Designing a minibinder against an EthD family reductase

The target is an EthD family reductase from a Thermoproteota archaeon.

Target sequence: MYKIFVIYPKPSNVQSFDEHYEKVHIELVKRLPKLKKLRINKIIGTPTGEAEYYLIAELLFDSKQDLETALNSKEMKEAARDAMKISEGKMKVFFAEEYEKV

Starting binder: GEKERFISLIEILEEEDLFNDDIIYFVRFIARSLAELGELKKKIEEAKDKESEESKRQRANYKLAIIFYRPLLDDLQEVIDKLIEEKKKKKNQ

Computed backbone of the complex, before any changes:
Amino acid sequence: MYKIFVIYPKPSNVQSFDEHYEKVHIELVKRLPKLKKLRINKIIGTPTGEAEYYLIAELLFDSKQDLETALNSKEMKEAARDAMKISEGKMKVFFAEEYEKV
Amino acid sequence: GEKERFISLIEILEEEDLFNDDIIYFVRFIARSLAELGELKKKIEEAKDKESEESKRQRANYKLAIIFYRPLLDDLQEVIDKLIEEKKKKKNQ
């Protein structure tokens, strides 16, 4: 599987971020073509001090071609613009290939 | 390239006094990324062994980044074009 990581630093207003993410942002992400699954991870801490990051989203795709189709879509433009707004321009994005060991 | 296109868009936003809250975070994200993408492109072009796994990984990274950013630049351009058009209509009043 292939994925996009979207990593959000701690927002200036956590309550406002959470409300918007849940009510608006998730719906924009659900519209992405070829999206297999959305996993949302709220950071609960780090052993090396205060957690710099607040939320990590994982957008999963069955293939690299599906990931590229999503990246090239108008729905991605809308979701990315919303993510840039609610992250105050500070979000980080990574592309990864996932494999599982059993 | 995409960096020069972005700089031109920023100059227009400044000259026309069109910056607002909806645009500033969009611009902030793109500006932070494009210099690092320029450095990545330079590393790819200067690689001694283009068949190394490092060079292959850098090219794959760059391709995905361009696919990600190009539509965003198109979107920013469209927003700017609309704002300029609206400003021209108000001047005719």
């Amino acid at each position: 599987m292939y994925k996009i990581f979207v990593i959000y630093p701690k927002p200036s207003n956590v309550q406002s971020f959470d409300e918007h993410y849940e009510k608006v942002h998730i719906e924009l992400v659900k519209r992405l073509p070829k999206l297999k699954k959305l996993r949302i991870n709220k950071i609960i801490g780090t052993p090396t001090g205060e957690a710099e990051y607040y939320l990590i989203a994982e957008l999963l795709f069955d293939s690299k071609q599906d990931l590229e189709t999503a990246l090239n879509s108008k729905e991605m433009k809308e979701a990315a613009r919303d993510a840039m707004k609610i992250s105050e321009g500070k979000m980080k994005v990574f592309f990864a290939e996932e494999y599982e060991k059993v | 390239g995409e960096k020069e296109r972005f700089i031109s868009l920023i100059e227009i936003l400044e000259e026309e006094d069109l910056f607002n809250d909806d645009i500033i975070y969009f611009v902030r994200f793109i500006a932070r990324s494009l210099a690092e993408l320029g450095e990545l492109k330079k590393k790819i072009e200067e690689a001694k062994d283009k068949e190394s796994e490092e060079s292959k990984r850098q090219r794959a990274n760059y391709k995905l980044a361009i696919i990600f950013y190009r539509p965003l630049l198109d979107d920013l351009q469209e927003v700017i074009d609309k704002l300029i058009e609206e400003k021209k209509k108000k001047k005719n009043q």

All structures and binding outcomes here are computed predictions, not measurements.

The first variant is Phe26Gln, in the binder's second helix, where the phenylalanine lies against target Arg81 and Met84. It is a better predicted binder than the starting design and becomes the current lead. Glutamine keeps only the Met84 contact, and binder Asp22 loses its salt bridge to target Lys85. A polar side chain may suit this spot, but the contacts do not explain the gain.

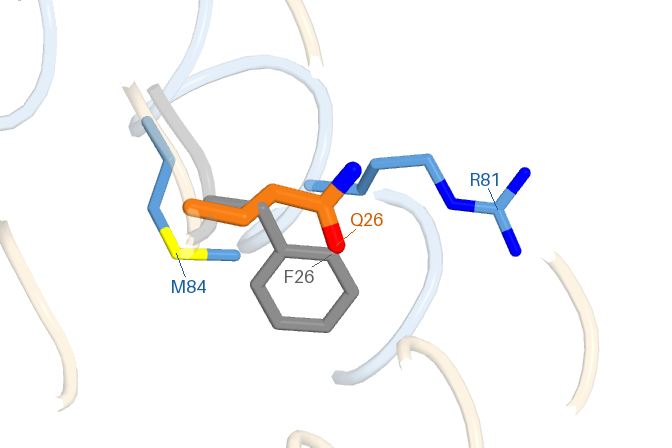
Phe26Gln near target Arg81 and Met84, with the old side chain in gray, the new one in orange and target residues in blue. Dashes in these pictures mark polar contacts in a single prediction; some don't hold up in repeat predictions, and the text doesn't count them.

Tyr25Glu and Phe29Ala come together on the same helix. The tyrosine touches target Lys85 and Glu88, while the phenylalanine sits among Met84, Gly89, Met91 and Val93. The result is a far poorer predicted binder, with no reliable placement on the target. Losing a ring from a hydrophobic patch could be responsible, as could putting an acid near target Glu88.

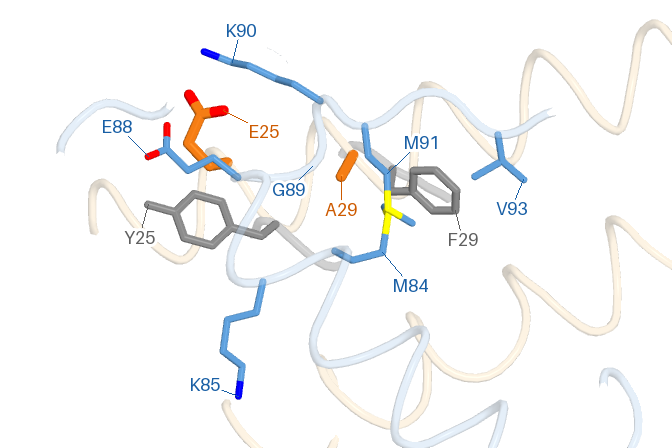
Tyr25Glu and Phe29Ala, with target Met84, Lys85, Glu88 and Met91.

Tyr25Gln with Phe29Met replaces the same two rings, facing target Glu88 and the Met84 patch, with uncharged side chains. This too is a far poorer predicted binder than the current lead. No trustworthy bound arrangement emerges. Flexible methionine may be a poor substitute for a flat ring, though neither change is tested alone.

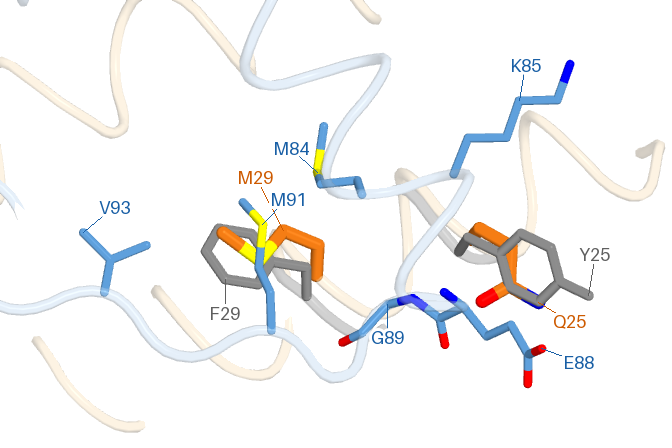
Tyr25Gln and Phe29Met, with target Met84, Glu88, Met91 and Val93.

In the binder's third helix, Leu64Phe alters a residue that touches target Glu68 and Phe95. Predicted binding is about the same, so the current lead stays. The ring also reaches target Lys64, Leu67 and Leu71, and binder Phe68 gains hydrophobic contacts, while binder Ile67 loses touch with target Glu68. Broader contact does not necessarily mean a better design.

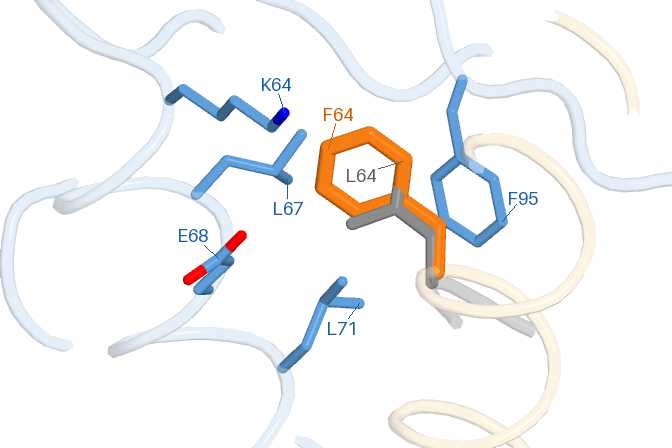
Leu64Phe among target Lys64, Leu67, Glu68, Leu71 and Phe95.

Tyr25Ala shortens the side chain resting on target Lys85 and Glu88. This gives a better predicted binder and is carried forward. Alanine still touches Glu88, while binder Phe68 picks up target Val93 and binder Leu72 picks up target Ala80. Less bulk here may let the neighboring helix settle closer.

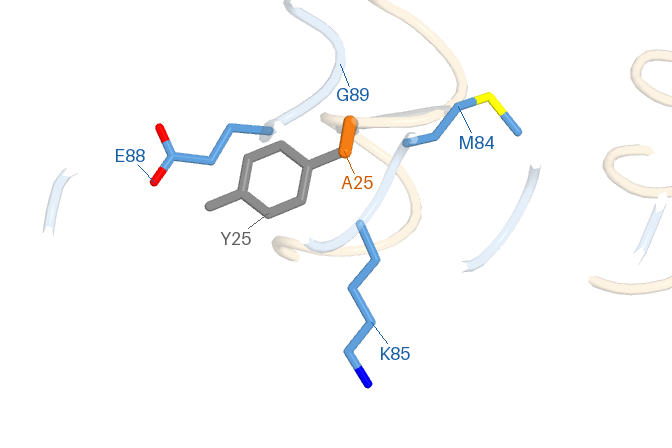
Tyr25Ala beside target Lys85 and Glu88.

The next variant pairs Ala25Glu with Arg28Ala. The alanine touches target Glu88, and the arginine hydrogen bonds to that residue's backbone while lying along target Gly89 and Lys90. The pair makes a far poorer predicted binder. Glu25 still meets Glu88, but Ala28 has no lasting contact, and binder Phe29 loses target Val93. Repulsion between the acids and a looser hold on the target loop are both plausible causes.

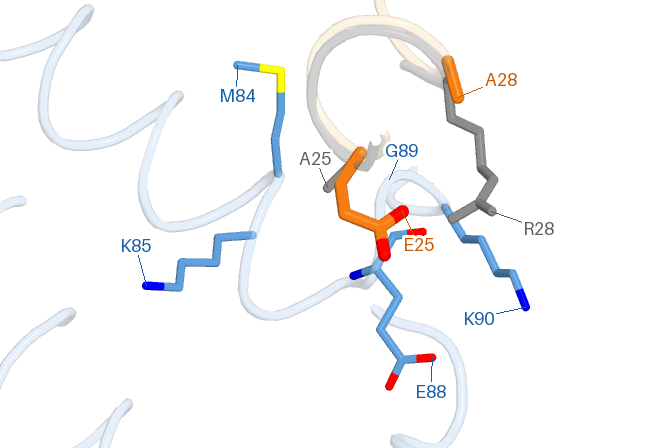
Ala25Glu and Arg28Ala along target Glu88, Gly89 and Lys90.

Phe29Thr changes only the residue nestled among target Met84, Gly89, Met91 and Val93. Predicted binding is far poorer, and the binder has no dependable docked position. A small polar side chain probably cannot cover this hydrophobic patch.

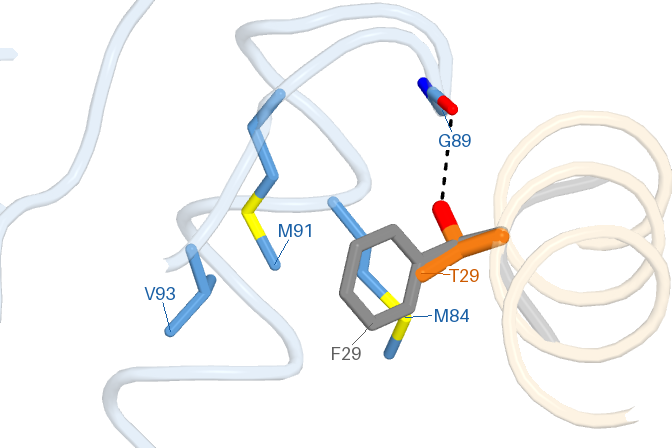
Phe29Thr facing target Met84, Gly89, Met91 and Val93.

Ala25Val puts a branched side chain where alanine meets target Glu88. It is a poorer predicted binder than the current lead. Valine adds a contact with target Met84, but binder Gln26 loses Met84, Phe29 loses target Val93 and Asp22 loses target Lys85. The extra bulk seems to shift its neighbors off the surface.

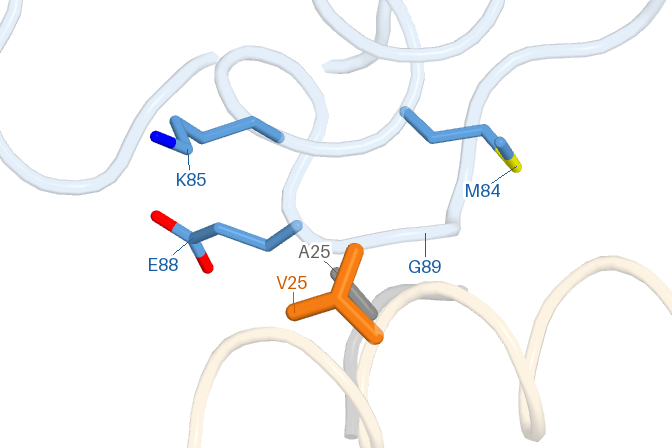
Ala25Val next to target Met84 and Glu88.

Pro71Thr replaces a third-helix proline that touches target Lys77 in the current lead. The variant is a far better predicted binder and takes over as the current lead. Threonine hydrogen bonds to the backbone of target Leu71 and touches Met76 and Lys77. Binder Gln26 and Asp75 also gain contact with target Arg81, and binder Glu78 with Lys77. The benefit likely comes from the new hydrogen bond, a more regular helix without proline, or both.

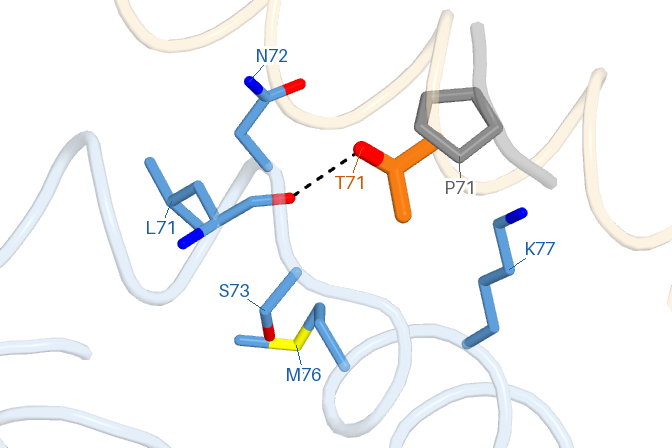
Pro71Thr with target Leu71, Met76 and Lys77.

Phe29Leu swaps the ring on target Met84, Gly89, Met91 and Val93 for an aliphatic side chain. A far poorer predicted binder results. Leucine keeps the methionines but misses Gly89 and Val93, and binder Phe68 loses target Leu71 and Met76. Hydrophobicity alone appears insufficient without the ring's size and shape.

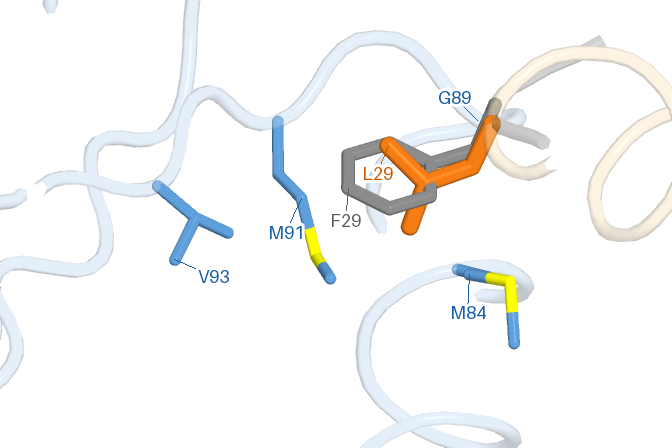
Phe29Leu facing target Met84, Gly89, Met91 and Val93.

Leu64Phe returns, now with Tyr69Leu. In the current lead, the leucine touches target Lys64, Leu67, Glu68, Leu71 and Phe95, and the tyrosine has no consistent target contact. This is a better predicted binder, and both changes are kept. Phe64 retains those partners and adds target Tyr2, while Leu69 stays off the interface. Leu64Phe alone was neutral earlier, so the gain could come from Leu69, the combination or the altered background.

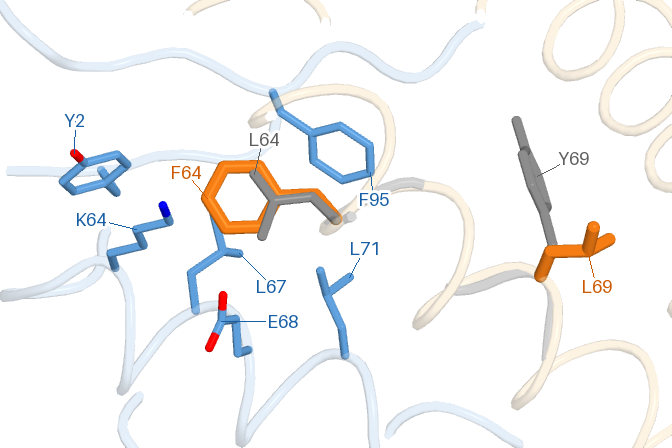
Leu64Phe and Tyr69Leu, with target Tyr2, Leu67, Leu71 and Phe95.

Asn61Arg and Glu78Leu both fall in the third helix. The asparagine grazes target Phe95, and the glutamate forms a salt bridge with target Lys77. Together they yield a poorer predicted binder. Arg61 remains marginal, and Leu78 only brushes Lys77. The lost charge pair is the likelier cause, although the changes are not separated.

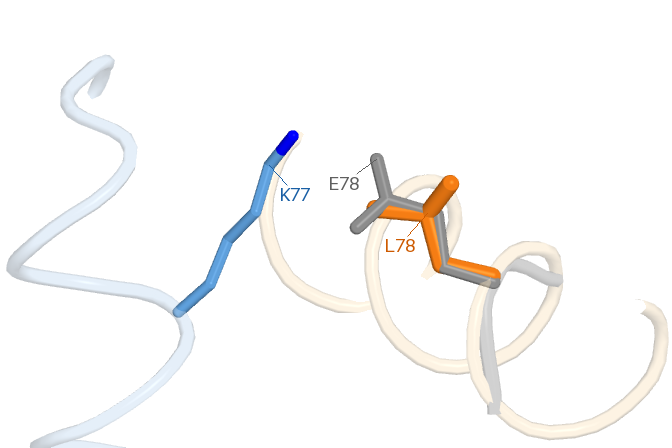
Glu78Leu beside target Lys77.

Arg32Asp reverses the charge of a second-helix residue that hydrogen bonds to the backbones of target Gly89 and Met91, close to Lys92. Predicted binding is essentially unchanged, and the arginine stays. Aspartate makes no persistent contact. Relief of repulsion from target Lys92 may offset the lost hydrogen bonds.

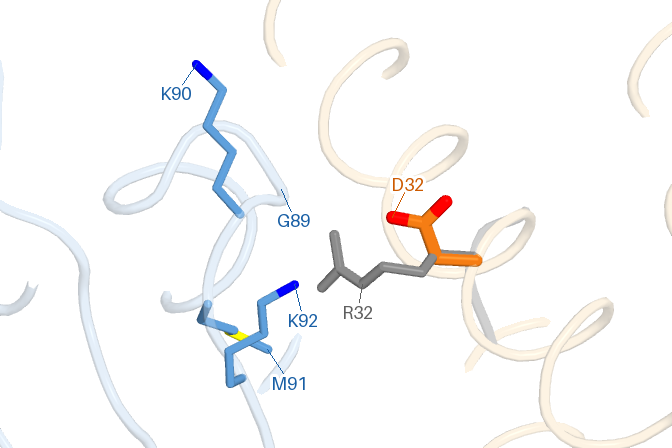
Arg32Asp near target Gly89, Met91 and Lys92.

Ala65Ser is combined with Thr71Asn. The alanine lightly touches target Phe95, while the threonine bonds to the target Leu71 backbone and meets Met76 and Lys77. The variant is a comparable predicted binder and is not adopted. Ser65 stays peripheral, and Asn71 hydrogen bonds to the backbones of target Leu71 and Ser73, which suggests that another small hydrogen bond donor can serve here.

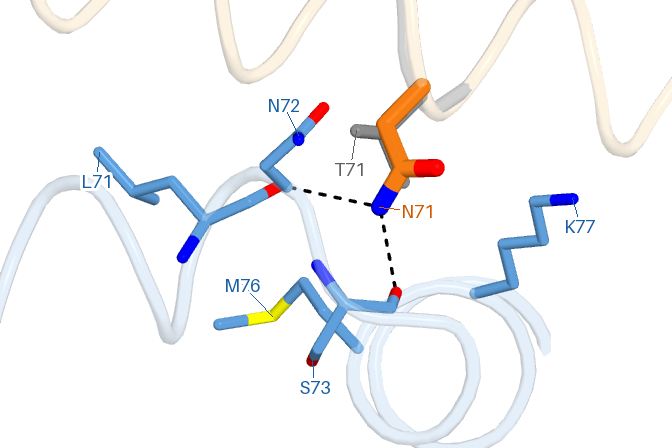
Thr71Asn with target Leu71, Asn72, Ser73 and Lys77.

Arg28His changes the residue that bonds to the target Glu88 backbone and lies against Lys90. It makes little difference to predicted binding, so the current lead stands. Histidine touches only target Gly89. Losing the hydrogen bond may be balanced by removing a positive charge beside Lys90.

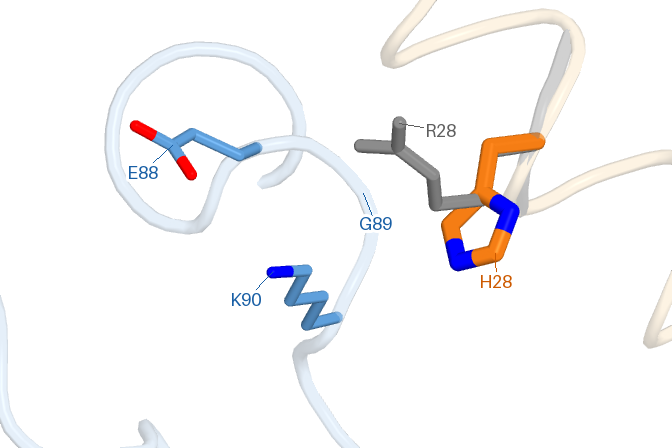
Arg28His along target Glu88, Gly89 and Lys90.

Ile67Val comes with Glu78Arg. The isoleucine rests on target Glu68, Leu71 and Asn72, and the glutamate pairs with target Lys77. This one is a poorer predicted binder. Valine no longer reaches Glu68, Arg78 puts a like charge near Lys77, and binder Asp75 loses its packing against target Arg81. Reduced packing and repulsion could both contribute.

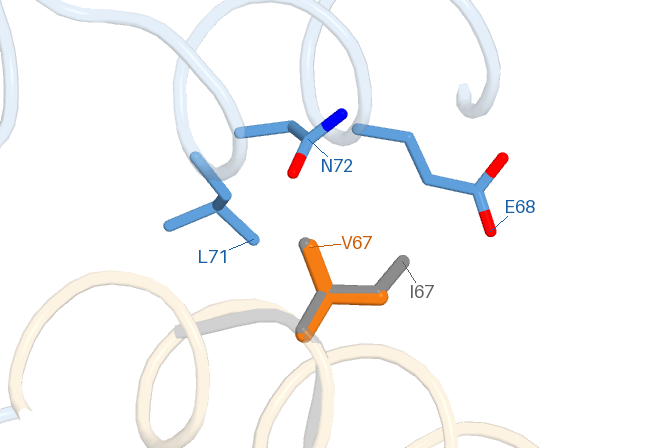
Ile67Val against target Glu68, Leu71 and Asn72.

Ala25Thr and Ile67Lys alter both contact helices, where alanine meets target Glu88 and isoleucine meets target Glu68, Leu71 and Asn72. The outcome is a far poorer predicted binder. Thr25 reaches target Met84 as binder Gln26 loses it, echoing Ala25Val, and binder Arg28 loses its backbone hydrogen bond. Lys67 keeps only Glu68. Crowding at one site and lost hydrophobic packing at the other are both possible reasons.

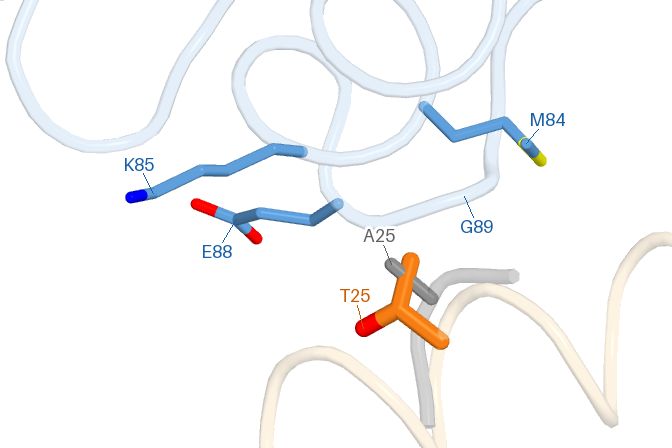
Ala25Thr next to target Met84 and Glu88.

The best design overall carries Tyr25Ala, Phe26Gln, Leu64Phe, Tyr69Leu and Pro71Thr. It is a far better predicted binder than the starting design, with a confidently modelled interface.

Final binder: GEKERFISLIEILEEEDLFNDDIIAQVRFIARSLAELGELKKKIEEAKDKESEESKRQRANYKFAIIFLRTLLDDLQEVIDKLIEEKKKKKNQ

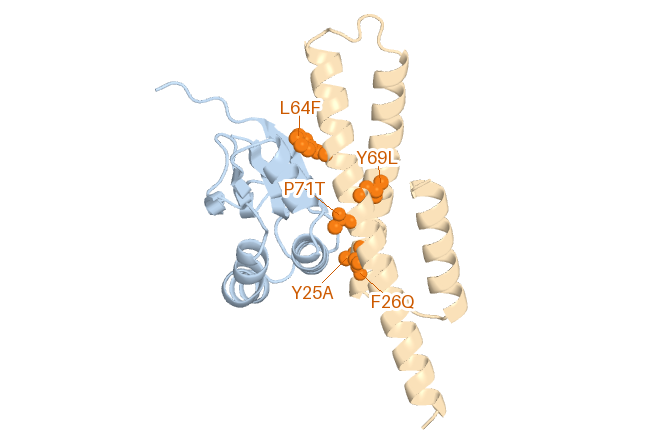
The whole final complex, with the target in pale blue, the binder in pale orange and side chains that differ from the start as orange spheres.

Against this target, the predictions favor a hydrophobic center spread over two helices. Binder position 29 wants phenylalanine against target Met84, Met91 and Val93, since every variant replacing it fares far worse. Binder Phe64, Ile67 and Phe68 cover the surface around target Leu71 and Phe95, though leucine also serves at 64 and position 68 is untested. At binder position 71, the predictions favor threonine, or apparently asparagine, bonding to the target backbone.

Around that center, they favor a small alanine at binder position 25, glutamine over phenylalanine at 26, and probably an acid at 78 facing target Lys77. Binder Arg28 and Arg32 look more negotiable, tolerating histidine and aspartate respectively. The things to avoid are bulk at 25, loss of the ring at 29 and proline at 71. Shortening or charging position 67 and removing the acid at 78 also look unfavorable, though that evidence comes only from paired changes.